A phenylalanine set in a serine- and proline-containing loop marked the chosen site on ferrous iron transport protein A from Oscillospiraceae, the target of an 85-residue minibinder. All structures and binding effects described here were computed, and none was measured.

Target sequence: MITTADRLAPGESGYIEKLLVSGARRSRLLDLGLTPGALLTAGVSSPFGDPVTVTVRGCTVGLRRSQAKSIRLAVRK

Starting binder: GPPEIAAVRDGDDVVIFARKAKKSDKSPDEVKVSMTIKGLGDKDPVKVDALPIVDNDPKLIPAVFKVPVDKDFDKDKAEYTLKVQ

Folding the sequences together gives this model.
């Protein structure tokens, strides 16, 4: 199943299939370990709207929902 | 107005979201955000730095913190003090 990081419920995981942004925005995500093939796990989200949290390679980062939409995932099952 | 702070339990951690920490004239790269927490027991106060946020907005200054907690931790009675530098 293909989805995006903003659509995962807390505790759900998917493998990063593709980053849908290019240039500096893509490089920033790569620098934080958000690389194709990595397992991304969704964390809890802000009750204030943004940000959402995700964990990759043991590191938790905050993303705006618009940025999370740019991370395409492959979810098994 | 004052900063808005909300704590959400995430398994063995608590994740703390803050926004409107203060108005800032500085760029996002120049602002440092930390939090002091009272309510974690004998190790109080605990100081933690904010997690990275991609493309943060300096005028709204959202900040996120993640701290391991015991099952007895009461996120609603803990005291959270935000520091913006």
């Amino acid at each position: 199943m293909i989805t995006t990081a903003d659509r995962l419920a807390p505790g759900e995981s998917g493998y990063i299939e593709k980053l849908l942004v290019s240039g500096a925005r893509r490089s920033r995500l790569l620098d934080l370990g958000l690389t194709p093939g990595a397992l991304l796990t969704a964390g809890v989200s802000s009750p204030f709207g943004d940000p959402v949290t995700v964990t990759v390679r043991g590191c938790t980062v905050g993303l705006r929902r618009s940025q999370a939409k740019s991370i395409r995932l492959a979810v098994r099952k | 107005g004052p900063p808005e702070i909300a704590a959400v339990r995430d398994g063995d951690d608590v994740v703390i979201f803050a926004r409107k920490a203060k108005k800032s004239d500085k760029s996002p790269d120049e602002v440092k955000v930390s939090m002091t927490i009272k309510g974690l027991g004998d190790k109080d106060p605990v100081k933690v730095d904010a997690l990275p946020i991609v493309d943060n907005d300096p005028k709204l200054i959202p900040a996120v913190f993640k701290v391991p907690v015991d099952k007895d931790f009461d996120k609603d009675k803990a005291e959270y003090t935000l520091k913006v530098q």

That phenylalanine, target F48, was contacted by binder E4, A6, F17 and R19, with F17 extending across target V44 to F48, P51 and T53. Nearby, the backbones of binder P52 and V54 hydrogen-bonded to target G62, while binder L51 and K66 rested against target T60. Each round introduced substitutions into the template, the best design so far, and was judged against it. Substituted positions always refer to the binder.

## Round 1

F to L at position 17, with R to I at position 19, gave poorer predicted binding. The smaller leucine no longer reached target V44, P47, F48 or T53. Isoleucine, lacking a side-chain donor, gave up the hydrogen bond to the target F48 backbone and lay against target R64 instead.

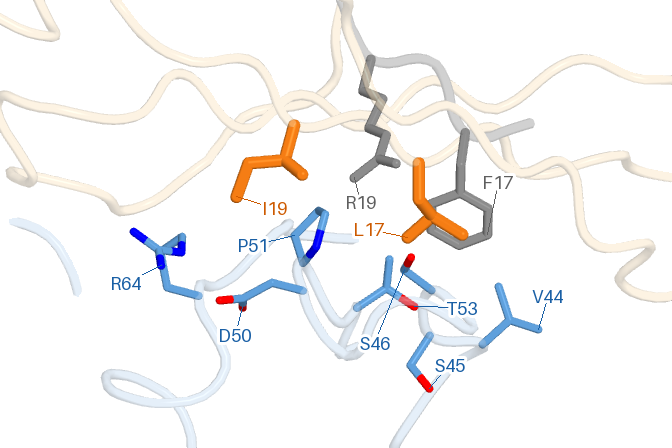
Binder F17 to L and R19 to I near target V44, S46, P51 and R64, with old side chains gray, new ones orange and target residues blue. Throughout, dashed lines are the polar contacts of just the one model drawn; the text goes by what most predictions agree on, which may be fewer bonds.

## Round 2

With F to Y at position 17 and D to M at position 57, the modelled interaction was undermined. Tyrosine hydrogen-bonded to target T53 and the V44 backbone but lost packing against V44, P47 and P51. Loop residue M57 gained contact with target D50 and R64, evidently without compensating.

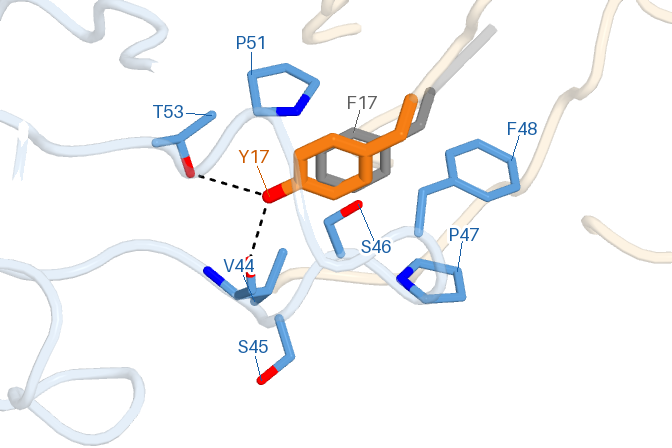
Binder F17 to Y beside target V44, F48, P51 and T53.

## Round 3

The variant carrying E to W at position 4 and N to D at position 56 was predicted to be impaired. Tryptophan, on the first strand, met only target F48, as glutamate had, and D56 gained a salt bridge with target R25. These contacts did not explain the decline.

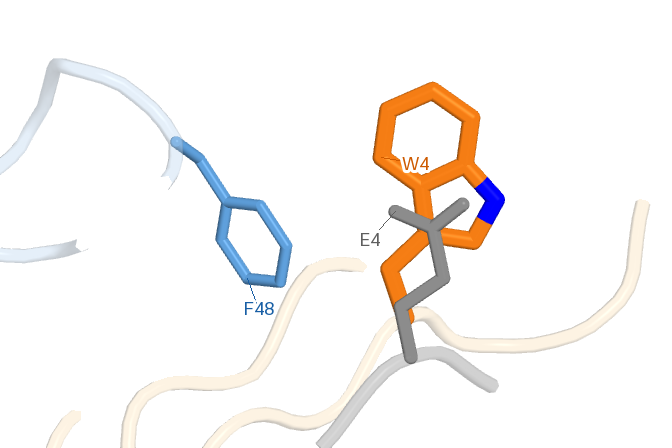
Binder E4 to W beside target F48.

## Round 4

R to M at position 19 and L to Y at position 51 resulted in much poorer computed binding. Methionine still touched target F48 but lost the hydrogen bond. Tyrosine stayed on target T60 while binder K66 lost hold of it, possibly crowded out by the ring.

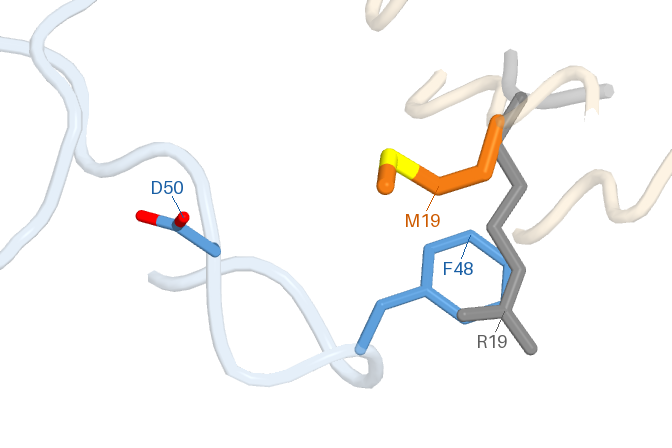
Binder R19 to M beside target F48 and D50.

## Round 5

D to E at position 49 and P to K at position 52 left the predicted interaction essentially undisturbed. Position 49 remained outside the interface. K52 lost packing on target V61 but preserved the backbone hydrogen bond to G62, which requires no particular side chain.

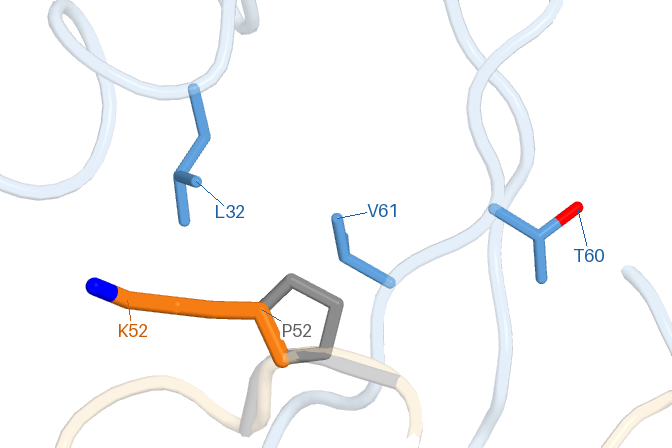
Binder P52 to K near target L32, T60 and V61.

## Round 6

With I to L at position 5 and F to Y at position 17, the design was impaired in the model. Position 5 still only grazed target F48. Tyrosine again exchanged packing on target V44 and P51 for hydrogen bonds, suggesting that nonpolar coverage mattered more here.

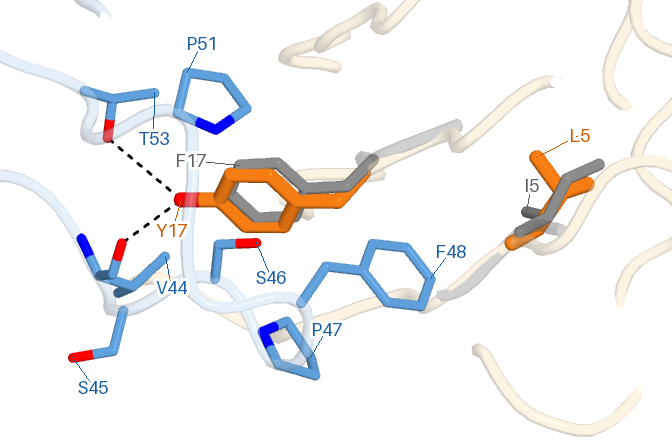
Binder F17 to Y and I5 to L near target V44, F48, P51 and T53.

## Round 7

For I to T at position 53 and K to E at position 66, the prediction was much poorer binding. T53 of the binder stayed against target G62 and added a backbone hydrogen bond to target R28. Glutamate still hydrogen-bonded to target T60 but lacked the packing that lysine's longer aliphatic chain had supplied.

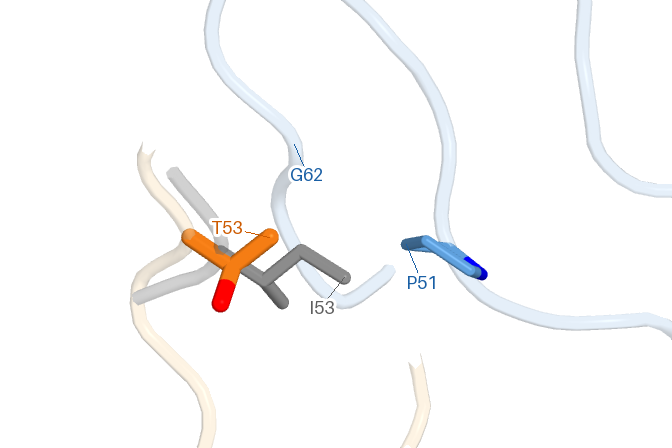
Binder I53 to T beside target P51 and G62.

## Round 8

E to P at position 4 and L to F at position 51 severely undermined the modelled interaction. No reliable bound arrangement emerged, so contacts could not be compared. Proline may have disturbed the first strand, or the ring may have fitted poorly at target T60.

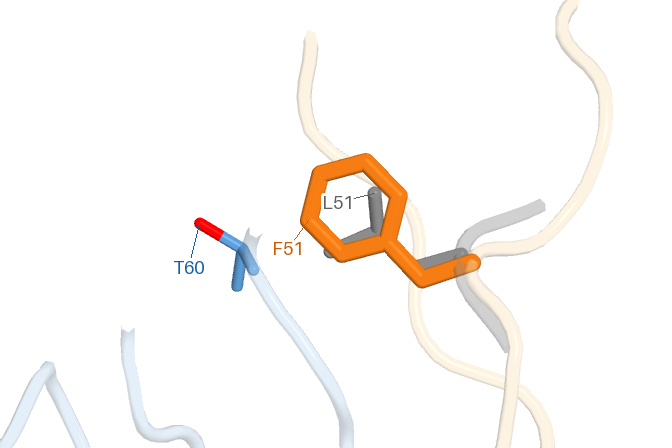
Binder L51 to F with target T60.

## Round 9

The variant with D to E at position 57 and K to E at position 66 was computed to be strongly impaired. E57 made fuller contact with target R64, but E66 scarcely reached target T60, losing both the packing and the hydrogen bond that lysine had provided.

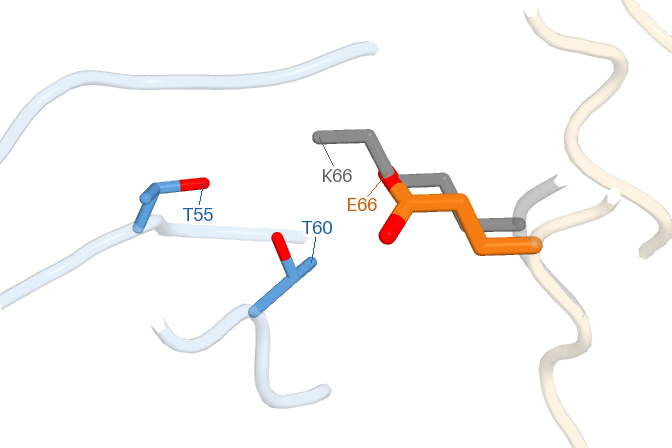
Binder K66 to E near target T55 and T60.

## Round 10

F to L at position 17, together with K to E at position 66, gave far poorer predicted binding. The binder could not be placed with confidence, plausibly because its hold on the target's F48 loop and on T60 weakened at once.

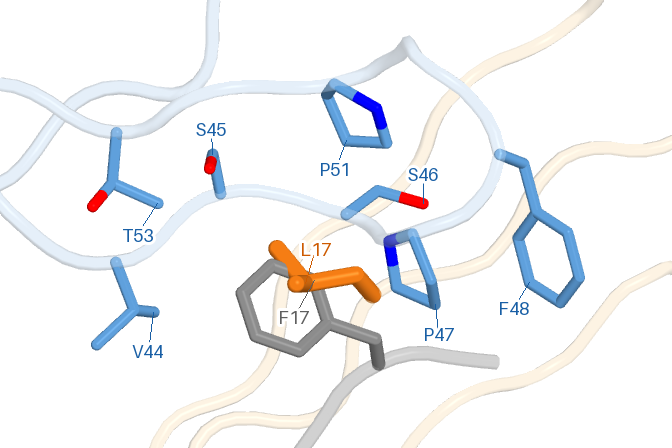
Binder F17 to L with target V44 to F48, P51 and T53.

## Round 11

Following F to L at position 17 and A to M at position 18, the computed interaction was greatly undermined. Leucine again covered only target S45, S46 and P51, and the adjacent methionine merely brushed P51. Binder R19 also left target F48 for D50.

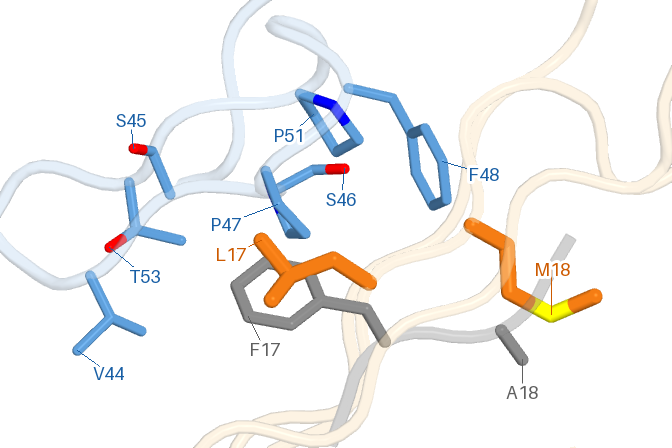
Binder F17 to L and A18 to M near target S45, S46, F48 and P51.

## Round 12

With K to A at position 20 and I to V at position 53, predicted binding was about unchanged. Position 20 made no lasting contact, and valine sat against target G62 as isoleucine had. The hydrogen bond from binder R19 to target F48 disappeared, suggesting that it was dispensable.

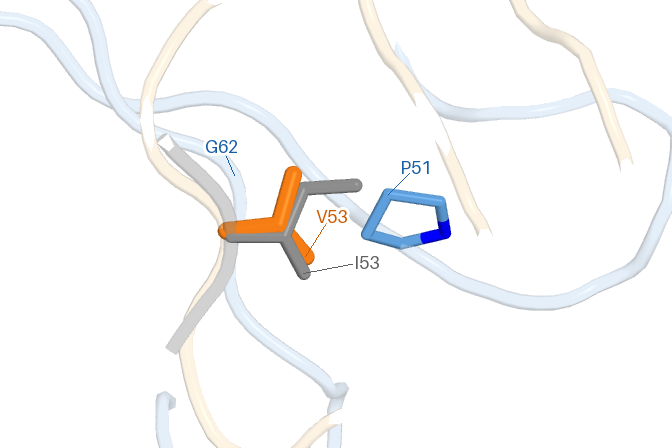
Binder I53 to V beside target P51 and G62.

## Round 13

E to M at position 4 and F to L at position 17 led to markedly poorer modelled binding. Methionine retained the contact with target F48, but leucine touched only target S45 and S46, leaving most of the former aromatic footprint behind.

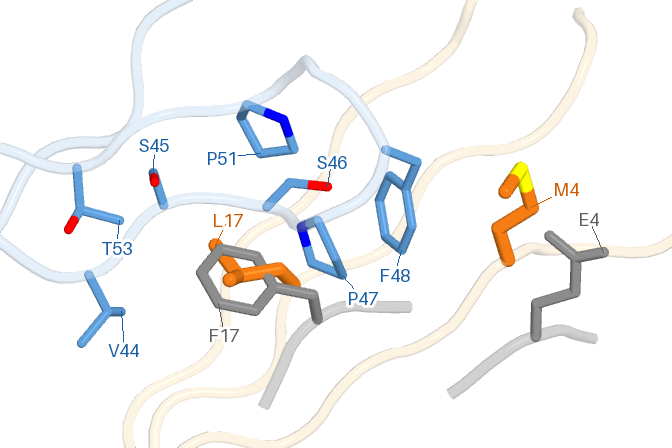
Binder F17 to L and E4 to M near target S45, S46, F48 and P51.

## Round 14

D to S at position 55 and K to G at position 66 sharply undermined the predicted interaction. The shorter serine lost the hydrogen bond to Q67, in a target helix, and glycine had no side chain to offer target T60. Either loss could have contributed.

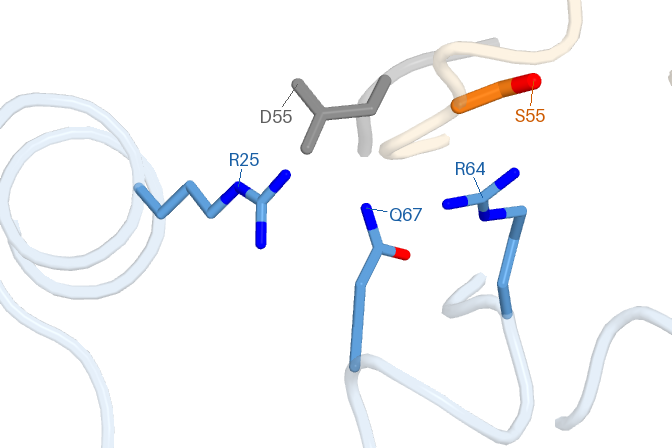
Binder D55 to S near target R25, R64 and Q67.

## Round 15

The design bearing A to V at position 6 and L to G at position 51 was predicted to be impaired. Valine met target P47 and F48 just as alanine had, whereas glycine abandoned target T60, making the missing leucine the likelier cause.

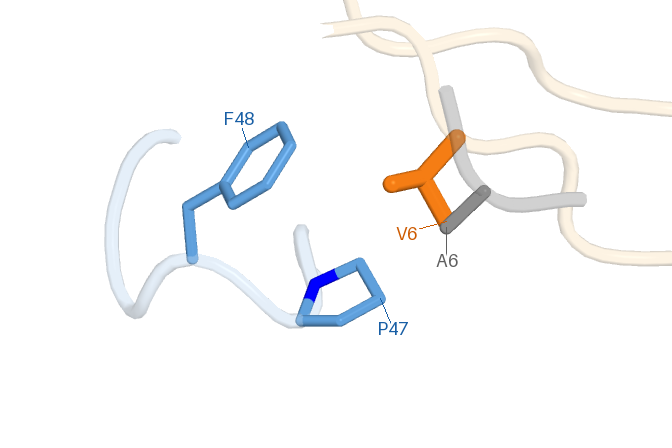
Binder A6 to V beside target P47 and F48.

## Round 16

For I to Y at position 5 and F to S at position 17, computed binding was much poorer. Y5 remained peripheral to target F48. Serine touched F48 and hydrogen-bonded to target S46 but could not span the ring's former surface, and binder K66 also disengaged from target T60.

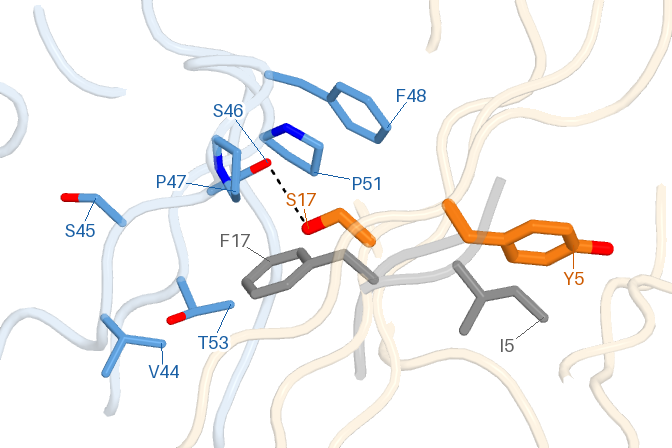
Binder F17 to S and I5 to Y near target S46, F48 and P51.

## Round 17

With A to P at position 7 and I to V at position 53, the predicted interaction was reinforced, and this variant became the template. The contacts offered no explanation: P7 stayed off the target, V53 remained on target G62, and the binder R19 hydrogen bond was lost. Since V53 had appeared without benefit in round 12, proline may have helped by restricting the first strand, although it was never tested alone.

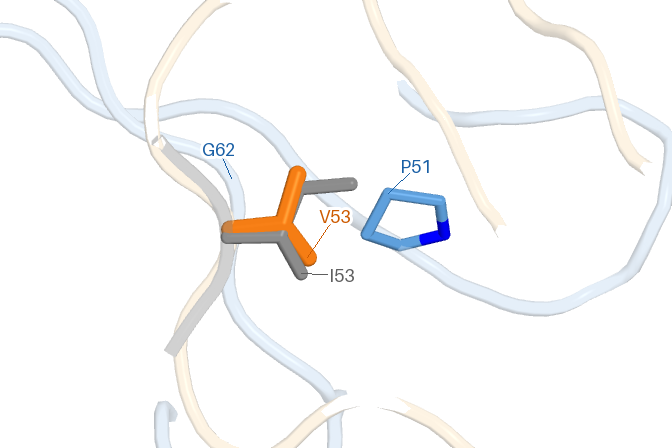
Binder I53 to V against target P51 and G62.

## Round 18

The variant with P to V at position 52 and P to E at position 62 was improved in the model and was carried forward as the template. Valine gave up target V61 but kept the packing on L32 and the backbone bond to G62, while binder V53 gained contact with target P51. On the fifth strand, where proline had made no stable contact, E62 formed a salt bridge with target R64. Charge pairing was thus a plausible source of the gain.

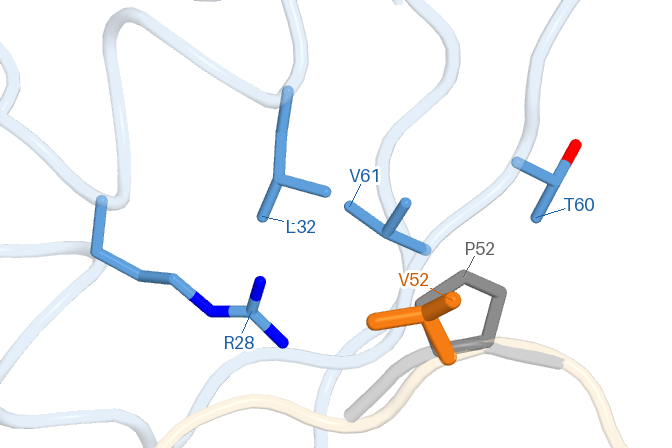
Binder P52 to V near target R28, L32, T60 and V61.

## Round 19

L to F at position 51 and E to L at position 62 gave much poorer predicted binding. Uncharged leucine could not sustain the salt bridge with target R64. The ring touched target T60 and V61, but binder K66 lost its packing on T60, as it had with tyrosine at position 51.

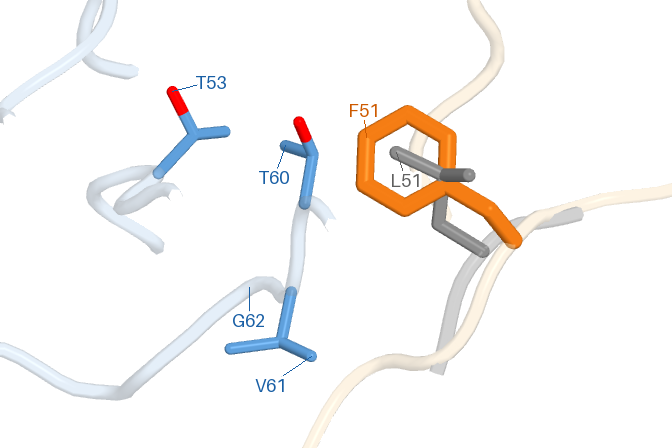
Binder L51 to F near target T53, T60, V61 and G62.

## Requirements of the site

The best design overall came from round 18 and carried P7, V52, V53 and E62. Its interface was modelled with confidence, and it was predicted to bind better than the starting binder.

Final binder: GPPEIAPVRDGDDVVIFARKAKKSDKSPDEVKVSMTIKGLGDKDPVKVDALVVVDNDPKLIEAVFKVPVDKDFDKDKAEYTLKVQ

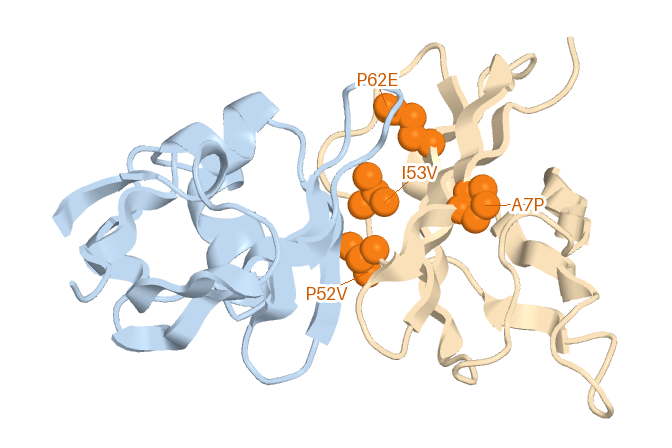
The final complex, with the target pale blue, the binder pale orange and side chains differing from the start shown as orange spheres.

Because substitutions came in pairs, preferences at individual positions remained inferences. The predictions favored phenylalanine at binder position 17, spanning the target's F48 loop and flanked by small nonpolar residues at positions 6, 8 and 15. Every variant with leucine, tyrosine or serine at position 17 fared worse. At target T60 they favored binder L51 together with K66, which both packed and hydrogen-bonded; aromatics or glycine at 51, and glutamate or glycine at 66, appeared only in poorer designs.

Binder positions 52 to 54 held target G62 largely through the backbone, and valines suited them. The best design also placed acidic side chains at binder positions 55 and 62, facing target Q67 and R64. Overall, the predictions favored adding such polar partners while preserving the packing, and disfavored trading the coverage by binder F17, L51 or K66 for extra hydrogen bonds or bulk.